# Design review: a nanobody against a YtkA-like domain protein

The target was a YtkA-like domain-containing protein from Alkalicoccobacillus. The modelled site lay mainly on its strands and neighbouring loops.

Target sequence: MIVMKRNAYSLSLLLASTFLVLSACNSEQDAQMPVAEIIEVDIDIPESSPANETLSIPVQVTQGEEPVDDARDVVIEIWEYQDRENGSLEEAELQSDGIYQIEHEFGTDGIYLVQAHVTARDMHSMPTKPIIIGDVSEDDINAFNEAGGASSEEQGESNHHH

Starting nanobody: QVQLQESGGGLVQAGGSLRLSCAASGRTFRKFTMGWFRQAPGKEREFVAAINPFGRSTYDADSVKGRFAISRDNAKNTVYLQMNSLKPEDTAVYYCAALEIPRLPPDPDEYDYWGQGTQVTVSS

A model of the two together, with the target as the first chain:
């Protein structure tokens, strides 16, 4: 009687029950462990900036709500639209709280792409953001946006097709 | 266009060491992730190690961690694989590979350029 009243636990059985406790764990066994949350990478740059001005490019790396201070690699690639082969790579330094930063000076007017290549927690993330530097015609901006914006440049390697 | 040429392979006793080199030609070497892969007879090509364009960040396969070390000298356009405590299981053709994306992938299908390979044979 009483034992049966403990059925919340007793099942305890669950315990049996116990079993079940284990089973509860086991009913999620397909969920072996799981998957850590993905890393998230945010490039904090304005939509536009003047040419010949040093711009700080902070990149925030998080997993869940926690900063990632031990990324294996944070590399910032910067190139002018349609000219990726002449772009630069810069290694970003951890500042604090999952923020990795470079300082960069854009020397000529144009549409630029900034891509953060982040390896952390055995994951890879490569977000890209555009930035307009100096005077760029509305027609050029519209053409860039109509071509898919930054996404058009992430896949621009013809050498990977054969 | 990049061309890669490995050297430094050979026959070595178990427990010994070898250093492989891979000379790269091309003006964009400094933008490349470099990797070492190996293939034993009858097996698929296996990841060994990779190094970022700056030479500071590396990724090693578990099977070689602590025994092998990848490095690079950008002034000489060369990547190296130092192999210590060699075992017969390390016997393979070793390939240098290059990828113009600053990631460290273990998947050989992500690498764009390959060398011809150098044989390493570890005898007991």

Binding was never measured; all structures and outcomes were computed predictions. Numbering runs sequentially along each chain, not by an antibody scheme, and residues are the binder's unless assigned to the target. Each candidate was built on and compared with the template, the best design so far.

## 1. T33S/I101Q

T33 lay in CDR1 and I101 in CDR3. Their contacts were unknown because the starting nanobody could not be placed reliably. With T33S/I101Q, the binder ended up with better predicted binding.

Q101 rested against target M126, while S33 made no lasting contact. This suggested a role for position 101, though neither mutation was tested alone. Both entered the template.

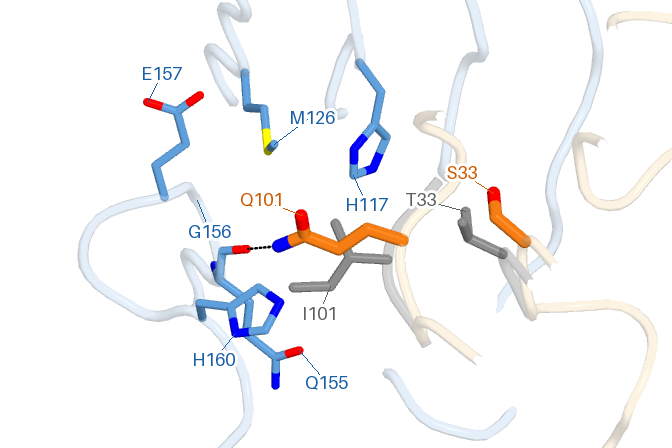
T33S/I101Q with target H117 and M126, showing old side chains in gray, new ones in orange and target residues in blue. Each close-up shows one of several predicted models, with close polar atoms joined by dashes; the text goes by what most predictions agree on, which may be fewer bonds.

## 2. R30W/K31H

In CDR1, R30 hydrogen-bonded to the backbone of target G87; K31 bonded to the backbone of target R84 and E85 and lay against target L89. Under R30W/K31H, the predicted interface became far weaker.

No dependable pose remained. Rigid rings probably could not reach the backbone as the long, flexible donors had.

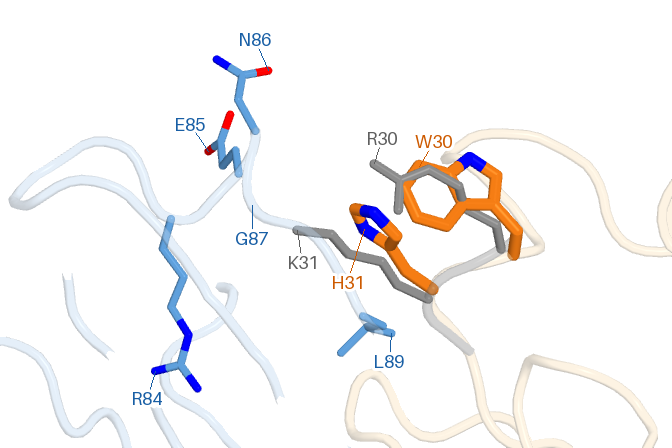
R30W/K31H with target R84, E85, G87 and L89.

## 3. E100R/Q101F/R103G

The binder was altered by E100R/Q101F/R103G in CDR3, where E100 had no stable partner, Q101 met target M126 and R103 met target H124. Its predicted grip was thereby greatly tightened.

F101 covered target H117 and M126, while G103 only grazed the surface. The binder shifted, bringing N52 and S57 against target D73 and letting Y59 hydrogen-bond to target D122. Removing the bulky R103 may have let CDR2 settle in, although no mutation was isolated. All three were carried forward.

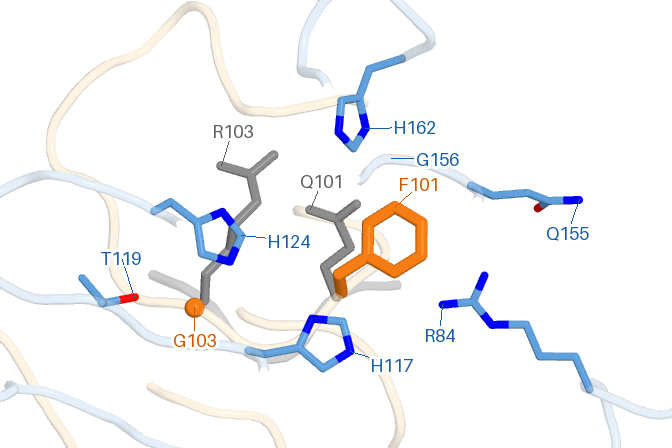
Q101F/R103G with target H117, T119 and H124.

## 4. S57H/Y59H

In CDR2, S57 hydrogen-bonded to target D73, while Y59 lay against target R72 and bonded to target D122. As for S57H/Y59H, the binder was predicted to end up binding far worse.

It could no longer be placed with confidence. The hydroxyls probably suited the target's aspartates in a geometry that histidines could not reproduce.

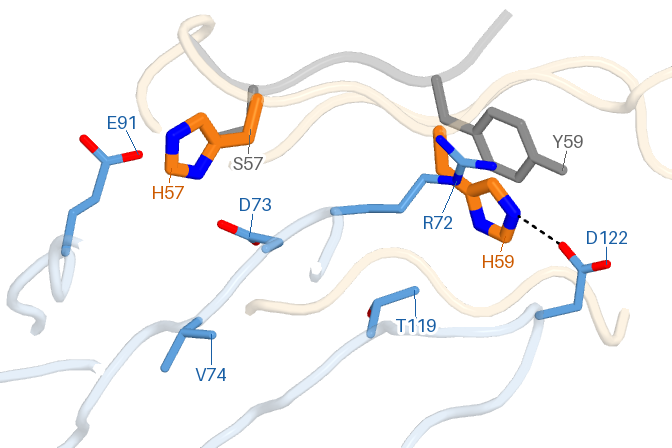
S57H/Y59H with target R72, D73 and D122.

## 5. P102A/L104G

In CDR3, P102 nestled against target V75, L89 and H117, and L104 against target R72, D73 and T119. Under P102A/L104G, the modelled interface became much weaker.

Backbone hydrogen bonds joined A102 to target H117 and H124, and G104 to target T119, but their packing vanished. The binder moved, and Y59 lost target D122. Backbone bonding apparently could not replace the buried nonpolar surface.

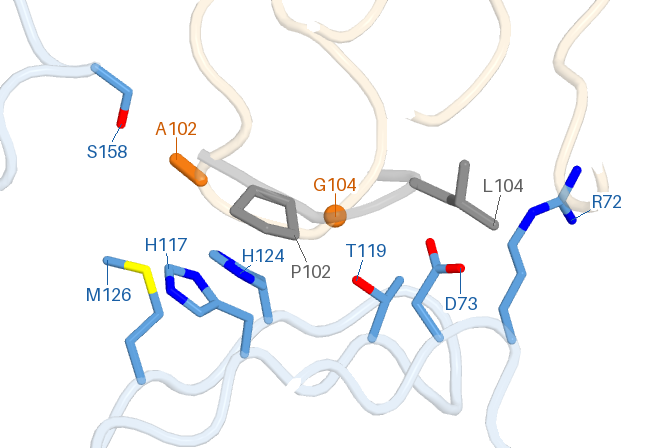
P102A/L104G with target R72, H117, T119 and H124.

## 6. L104G/P106L

L104G/P106L altered the leucine lying across target R72, D73 and T119 and the proline resting on target D122. The binder's predicted grip was thereby greatly loosened.

G104 only brushed the target and L106 had no lasting contact. In a shifted pose, Y59 bonded to target D73 instead of D122. The recurrence of L104G suggested that leucine's bulk mattered, though it was never changed alone.

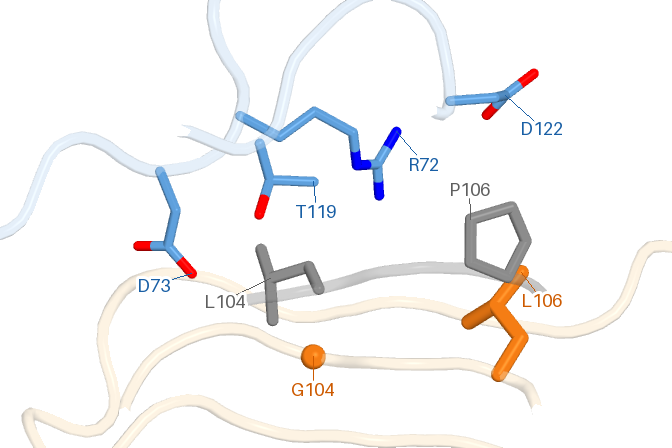
L104G/P106L with target R72, D73, T119 and D122.

## 7. R56Y/P106K

R56 in CDR2 formed a salt bridge with target E91, and P106 sat against target D122. With R56Y/P106K, predicted binding ended up far worse.

Y56 touched target E91 without pairing its charge. K106 scarcely reached target D122 despite their opposite charges, and Y59 stopped packing there. Losing the salt bridge, the proline's rigidity or both was the likely cost.

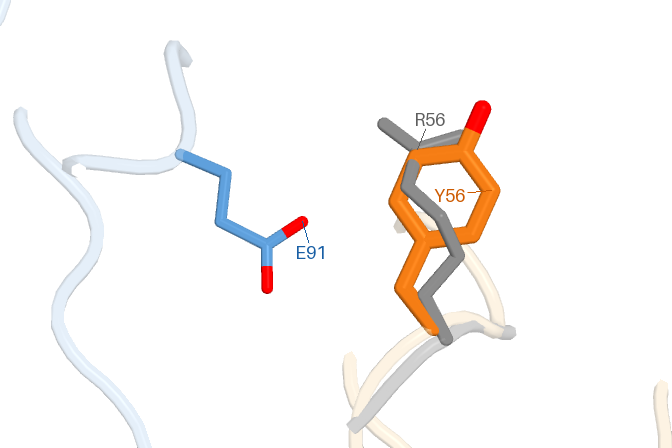
R56Y with target E91.

## 8. L99Q/P106N/D112H

In CDR3, L99 grazed target H124, P106 leaned on target D122 and D112 grazed target H162. Under L99Q/P106N/D112H, the computed interface became far weaker.

No reliable pose emerged. Polar replacements for leucine and proline may have unsettled the loop, but the contacts did not single out a cause.

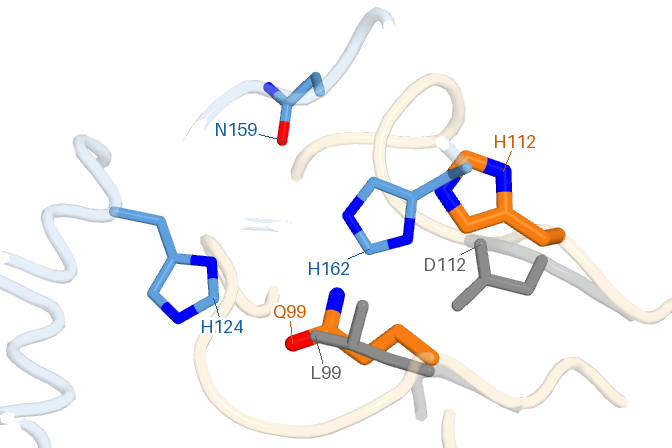
L99Q/D112H laid onto the template's pose, with target H124 and H162.

## 9. S33F/P102W/L104D

S33F/P102W/L104D altered the uninvolved S33, along with P102, which sat on target V75, L89 and H117, and L104, beside target D73. The modelled grip was thereby sharply loosened.

The binder shifted. F33 skimmed target D73, W102 met target D73, V75 and H117, and D104 hardly touched target H124. Positions 102 and 104 lost their backbone hydrogen bonds. Tryptophan was probably too large, and aspartate may have been repelled by target D73.

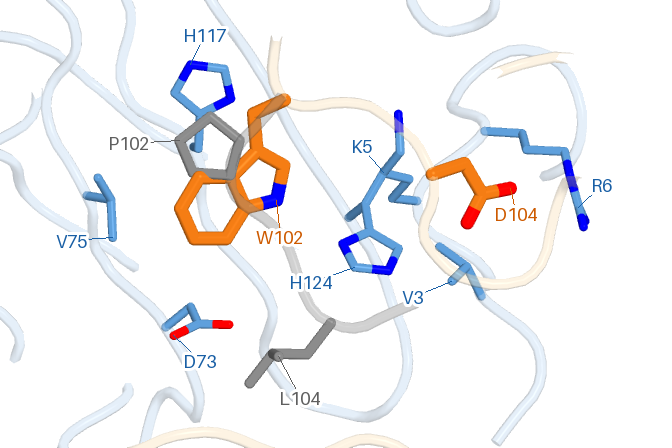
P102W/L104D with target D73, V75, H117 and H124.

## 10. P53D/Y59D/L104I

P53 in CDR2 contacted target L89, Y59 bonded to target D122, and L104 spanned target R72, D73 and T119. As for P53D/Y59D/L104I, the binder ended up with far worse predicted binding.

Its placement became uncertain. Carboxylates beside the target's nonpolar L89 and acidic D122 were plausible liabilities; the effect of isoleucine could not be separated.

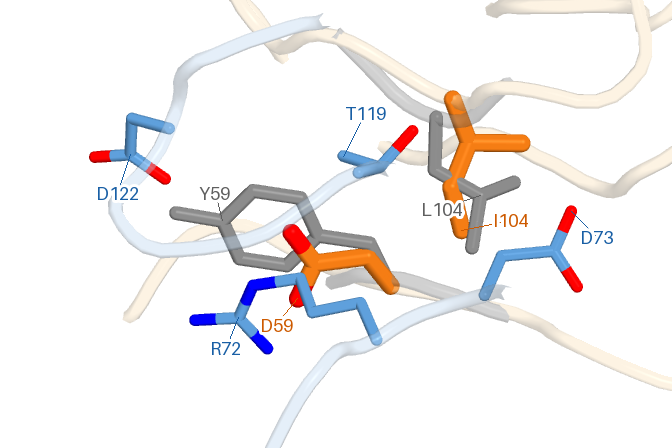
Y59D/L104I laid onto the template's pose, with target R72, D73 and D122.

## 11. G103S/P106Y

G103 lightly touched target D73, T119 and H124, while P106 rested on target D122. Under G103S/P106Y, the predicted interface became much weaker.

S103 made only glancing contact and Y106 none that lasted. The shifted binder gained a salt bridge from R27 to target E85, but CDR2 lost packing on target D73 and the hydrogen bond to target D122. Glycine and proline may have shaped CDR3 so that both loops could engage together.

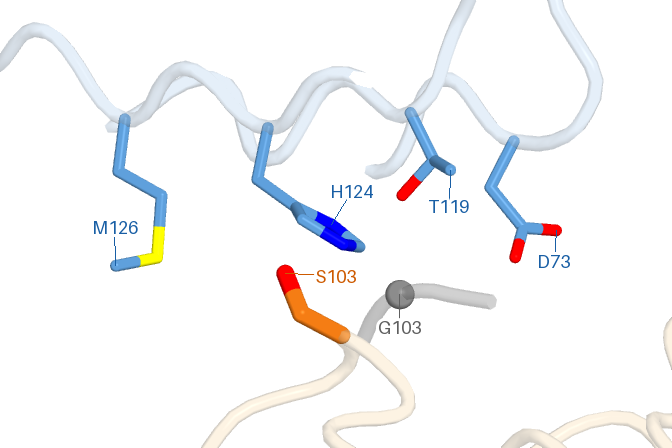
G103S with target D73, T119 and H124.

## 12. K31V/F101N

K31 bonded to the backbone of target E85 and touched target L89; F101 covered target H117 and M126. The binder was altered by K31V/F101N, and its predicted grip was thereby tightened.

V31 stayed against target L89. N101 kept the ring's packing partners while adding a hydrogen bond to target R84 and a backbone bond to target H124. The pose shifted, giving salt bridges from R27 to target E85 and from R100 to target E77, although R100 also approached the positive target R84. The added polar contacts probably outweighed that repulsion and the lost lysine bond. Both mutations, whose effects were not separated, entered the template.

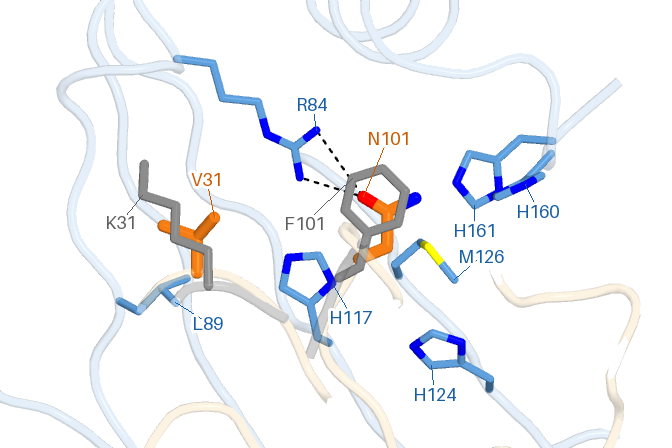
K31V/F101N with target R84, L89, H117, H124 and M126.

## 13. Y59F/P102Y

Y59 hydrogen-bonded to target D122, and P102 fitted against target V75, L89 and H117. With Y59F/P102Y, modelled binding ended up far worse.

No trustworthy pose was found. Phenylalanine lacked the bonding hydroxyl, and tyrosine at 102, like tryptophan earlier, probably overfilled the space.

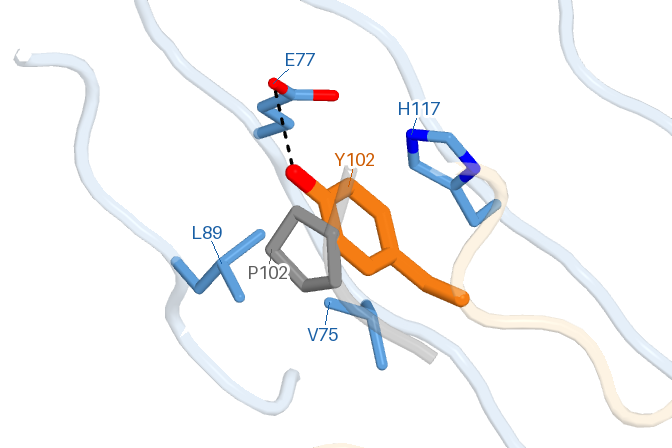
P102Y with target V75, E77, L89 and H117.

## 14. F54R/E110N

F54 in CDR2 spread over target V75, L89, E90 and E91, and E110 in CDR3 hydrogen-bonded to target H124. Under F54R/E110N, the computed interface became far weaker.

The binder had no settled position. Arginine likely made a poor cover for the nonpolar patch, and the shorter asparagine may not have reached the histidine.

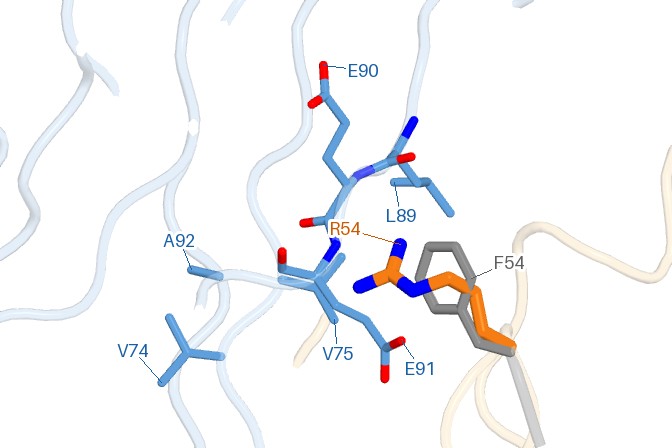
F54R laid onto the template's pose, with target V75, L89, E90 and E91.

## 15. R30F/N101D

R30F/N101D altered R30, now just skimming target E85, G87 and L89, and N101, which bonded to target R84 and H124. The predicted grip was thereby greatly loosened.

F30 found no steady partner. In a shifted pose, D101 still met target H117 and M126 but lost the hydrogen bonds, and E110 no longer packed against target H124. Aspartate formed no salt bridge with target R84, so partly burying its charge may have been costly.

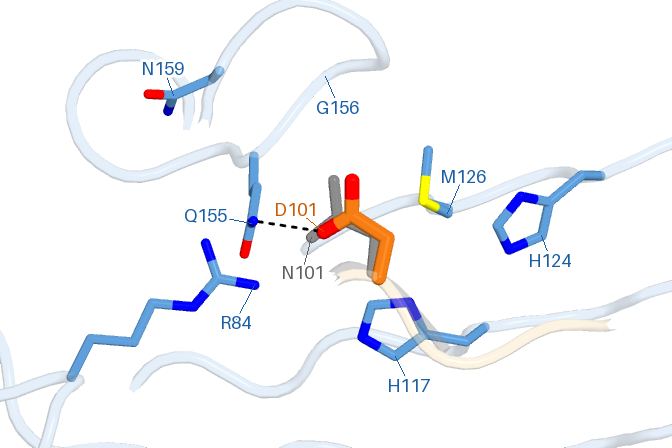
N101D with target R84, H117, H124 and M126.

## 16. S57Y/N101W/E110T

S57 hydrogen-bonded to target D73 and the backbone of target R72, N101 to target R84 and H124, and E110 to target H124. As for S57Y/N101W/E110T, the binder was predicted to end up binding far worse.

It could not be positioned reliably. Large rings and a shortened side chain at 110 probably disrupted this polar network.

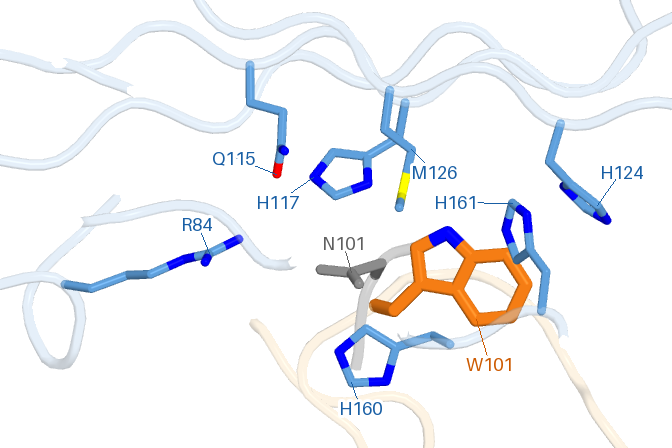
N101W with target R84, H117, H124 and M126.

## 17. G103K/D112N

G103 brushed target D73, T119 and H124, while D112 had no lasting contact. Under G103K/D112N, the modelled interface became much weaker.

No credible pose remained. Together with the earlier arginine and serine variants, this suggested that position 103 needed glycine's small size or backbone freedom.

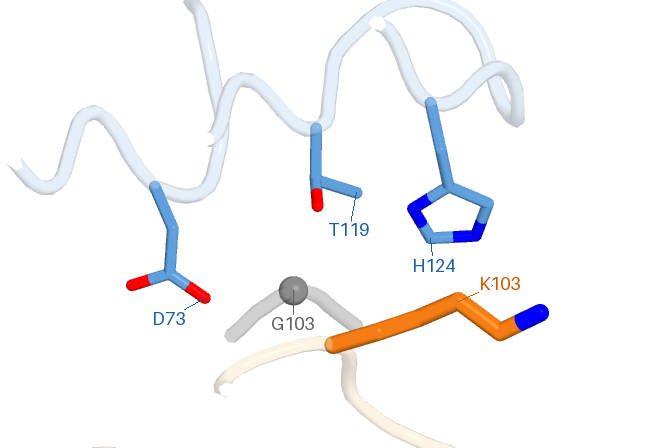
G103K with target D73, T119 and H124.

## 18. F54L/P102N/L104E

F54 and P102 shared target V75 and L89, and L104 lay beside target D73. The binder was altered by F54L/P102N/L104E, and its predicted grip was thereby severely loosened.

Its placement was again uncertain. The mutations probably thinned the nonpolar contact while setting a negative charge next to target D73.

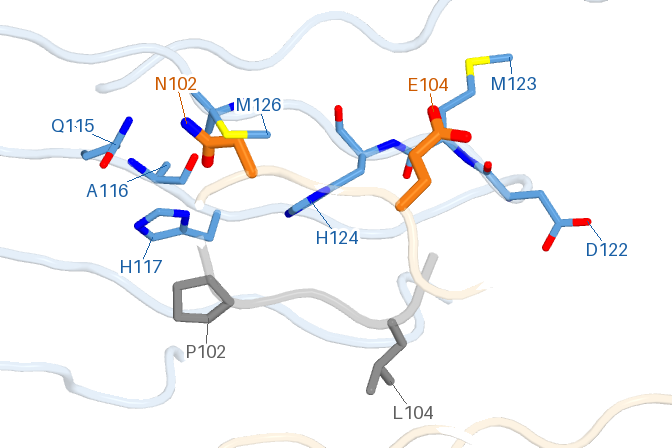
P102N/L104E laid onto the template's pose, with target H117, D122, H124 and M126.

## The final design and what the target wants

Candidate 12 was the best overall, carrying K31V/T33S/E100R/I101N/R103G relative to the start. Its interface was confidently modelled, and its predicted binding was far better than the starting nanobody's.

Final sequence: QVQLQESGGGLVQAGGSLRLSCAASGRTFRVFSMGWFRQAPGKEREFVAAINPFGRSTYDADSVKGRFAISRDNAKNTVYLQMNSLKPEDTAVYYCAALRNPGLPPDPDEYDYWGQGTQVTVSS

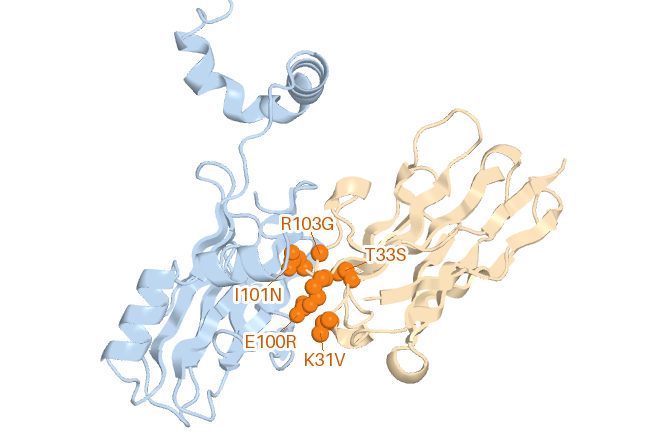
The final complex, with the target in pale blue, the binder in pale orange and side chains differing from the start as orange spheres.

Because mutations always came in groups, preferences at single positions remained inferences. The predictions favored nonpolar cover for the target's V75 and L89 patch, supplied by V31, P53, an aromatic F54 and a compact P102. In CDR3, they favored a neutral amide at 101 near target R84, glycine at 103, leucine at 104 and proline at 106, with the loop's backbone bonded to target T119 and H124.

Around that core, they favored matched polar partners: N52 and S57 for target D73, the Y59 hydroxyl for target D122, E110 for target H124, and arginines at 27, 56 and 100 for target E85, E91 and E77, respectively. They disfavored large rings at 57 or 102, acids at 53, 59, 101 or 104, side chains at 103, and replacement of the CDR3 prolines.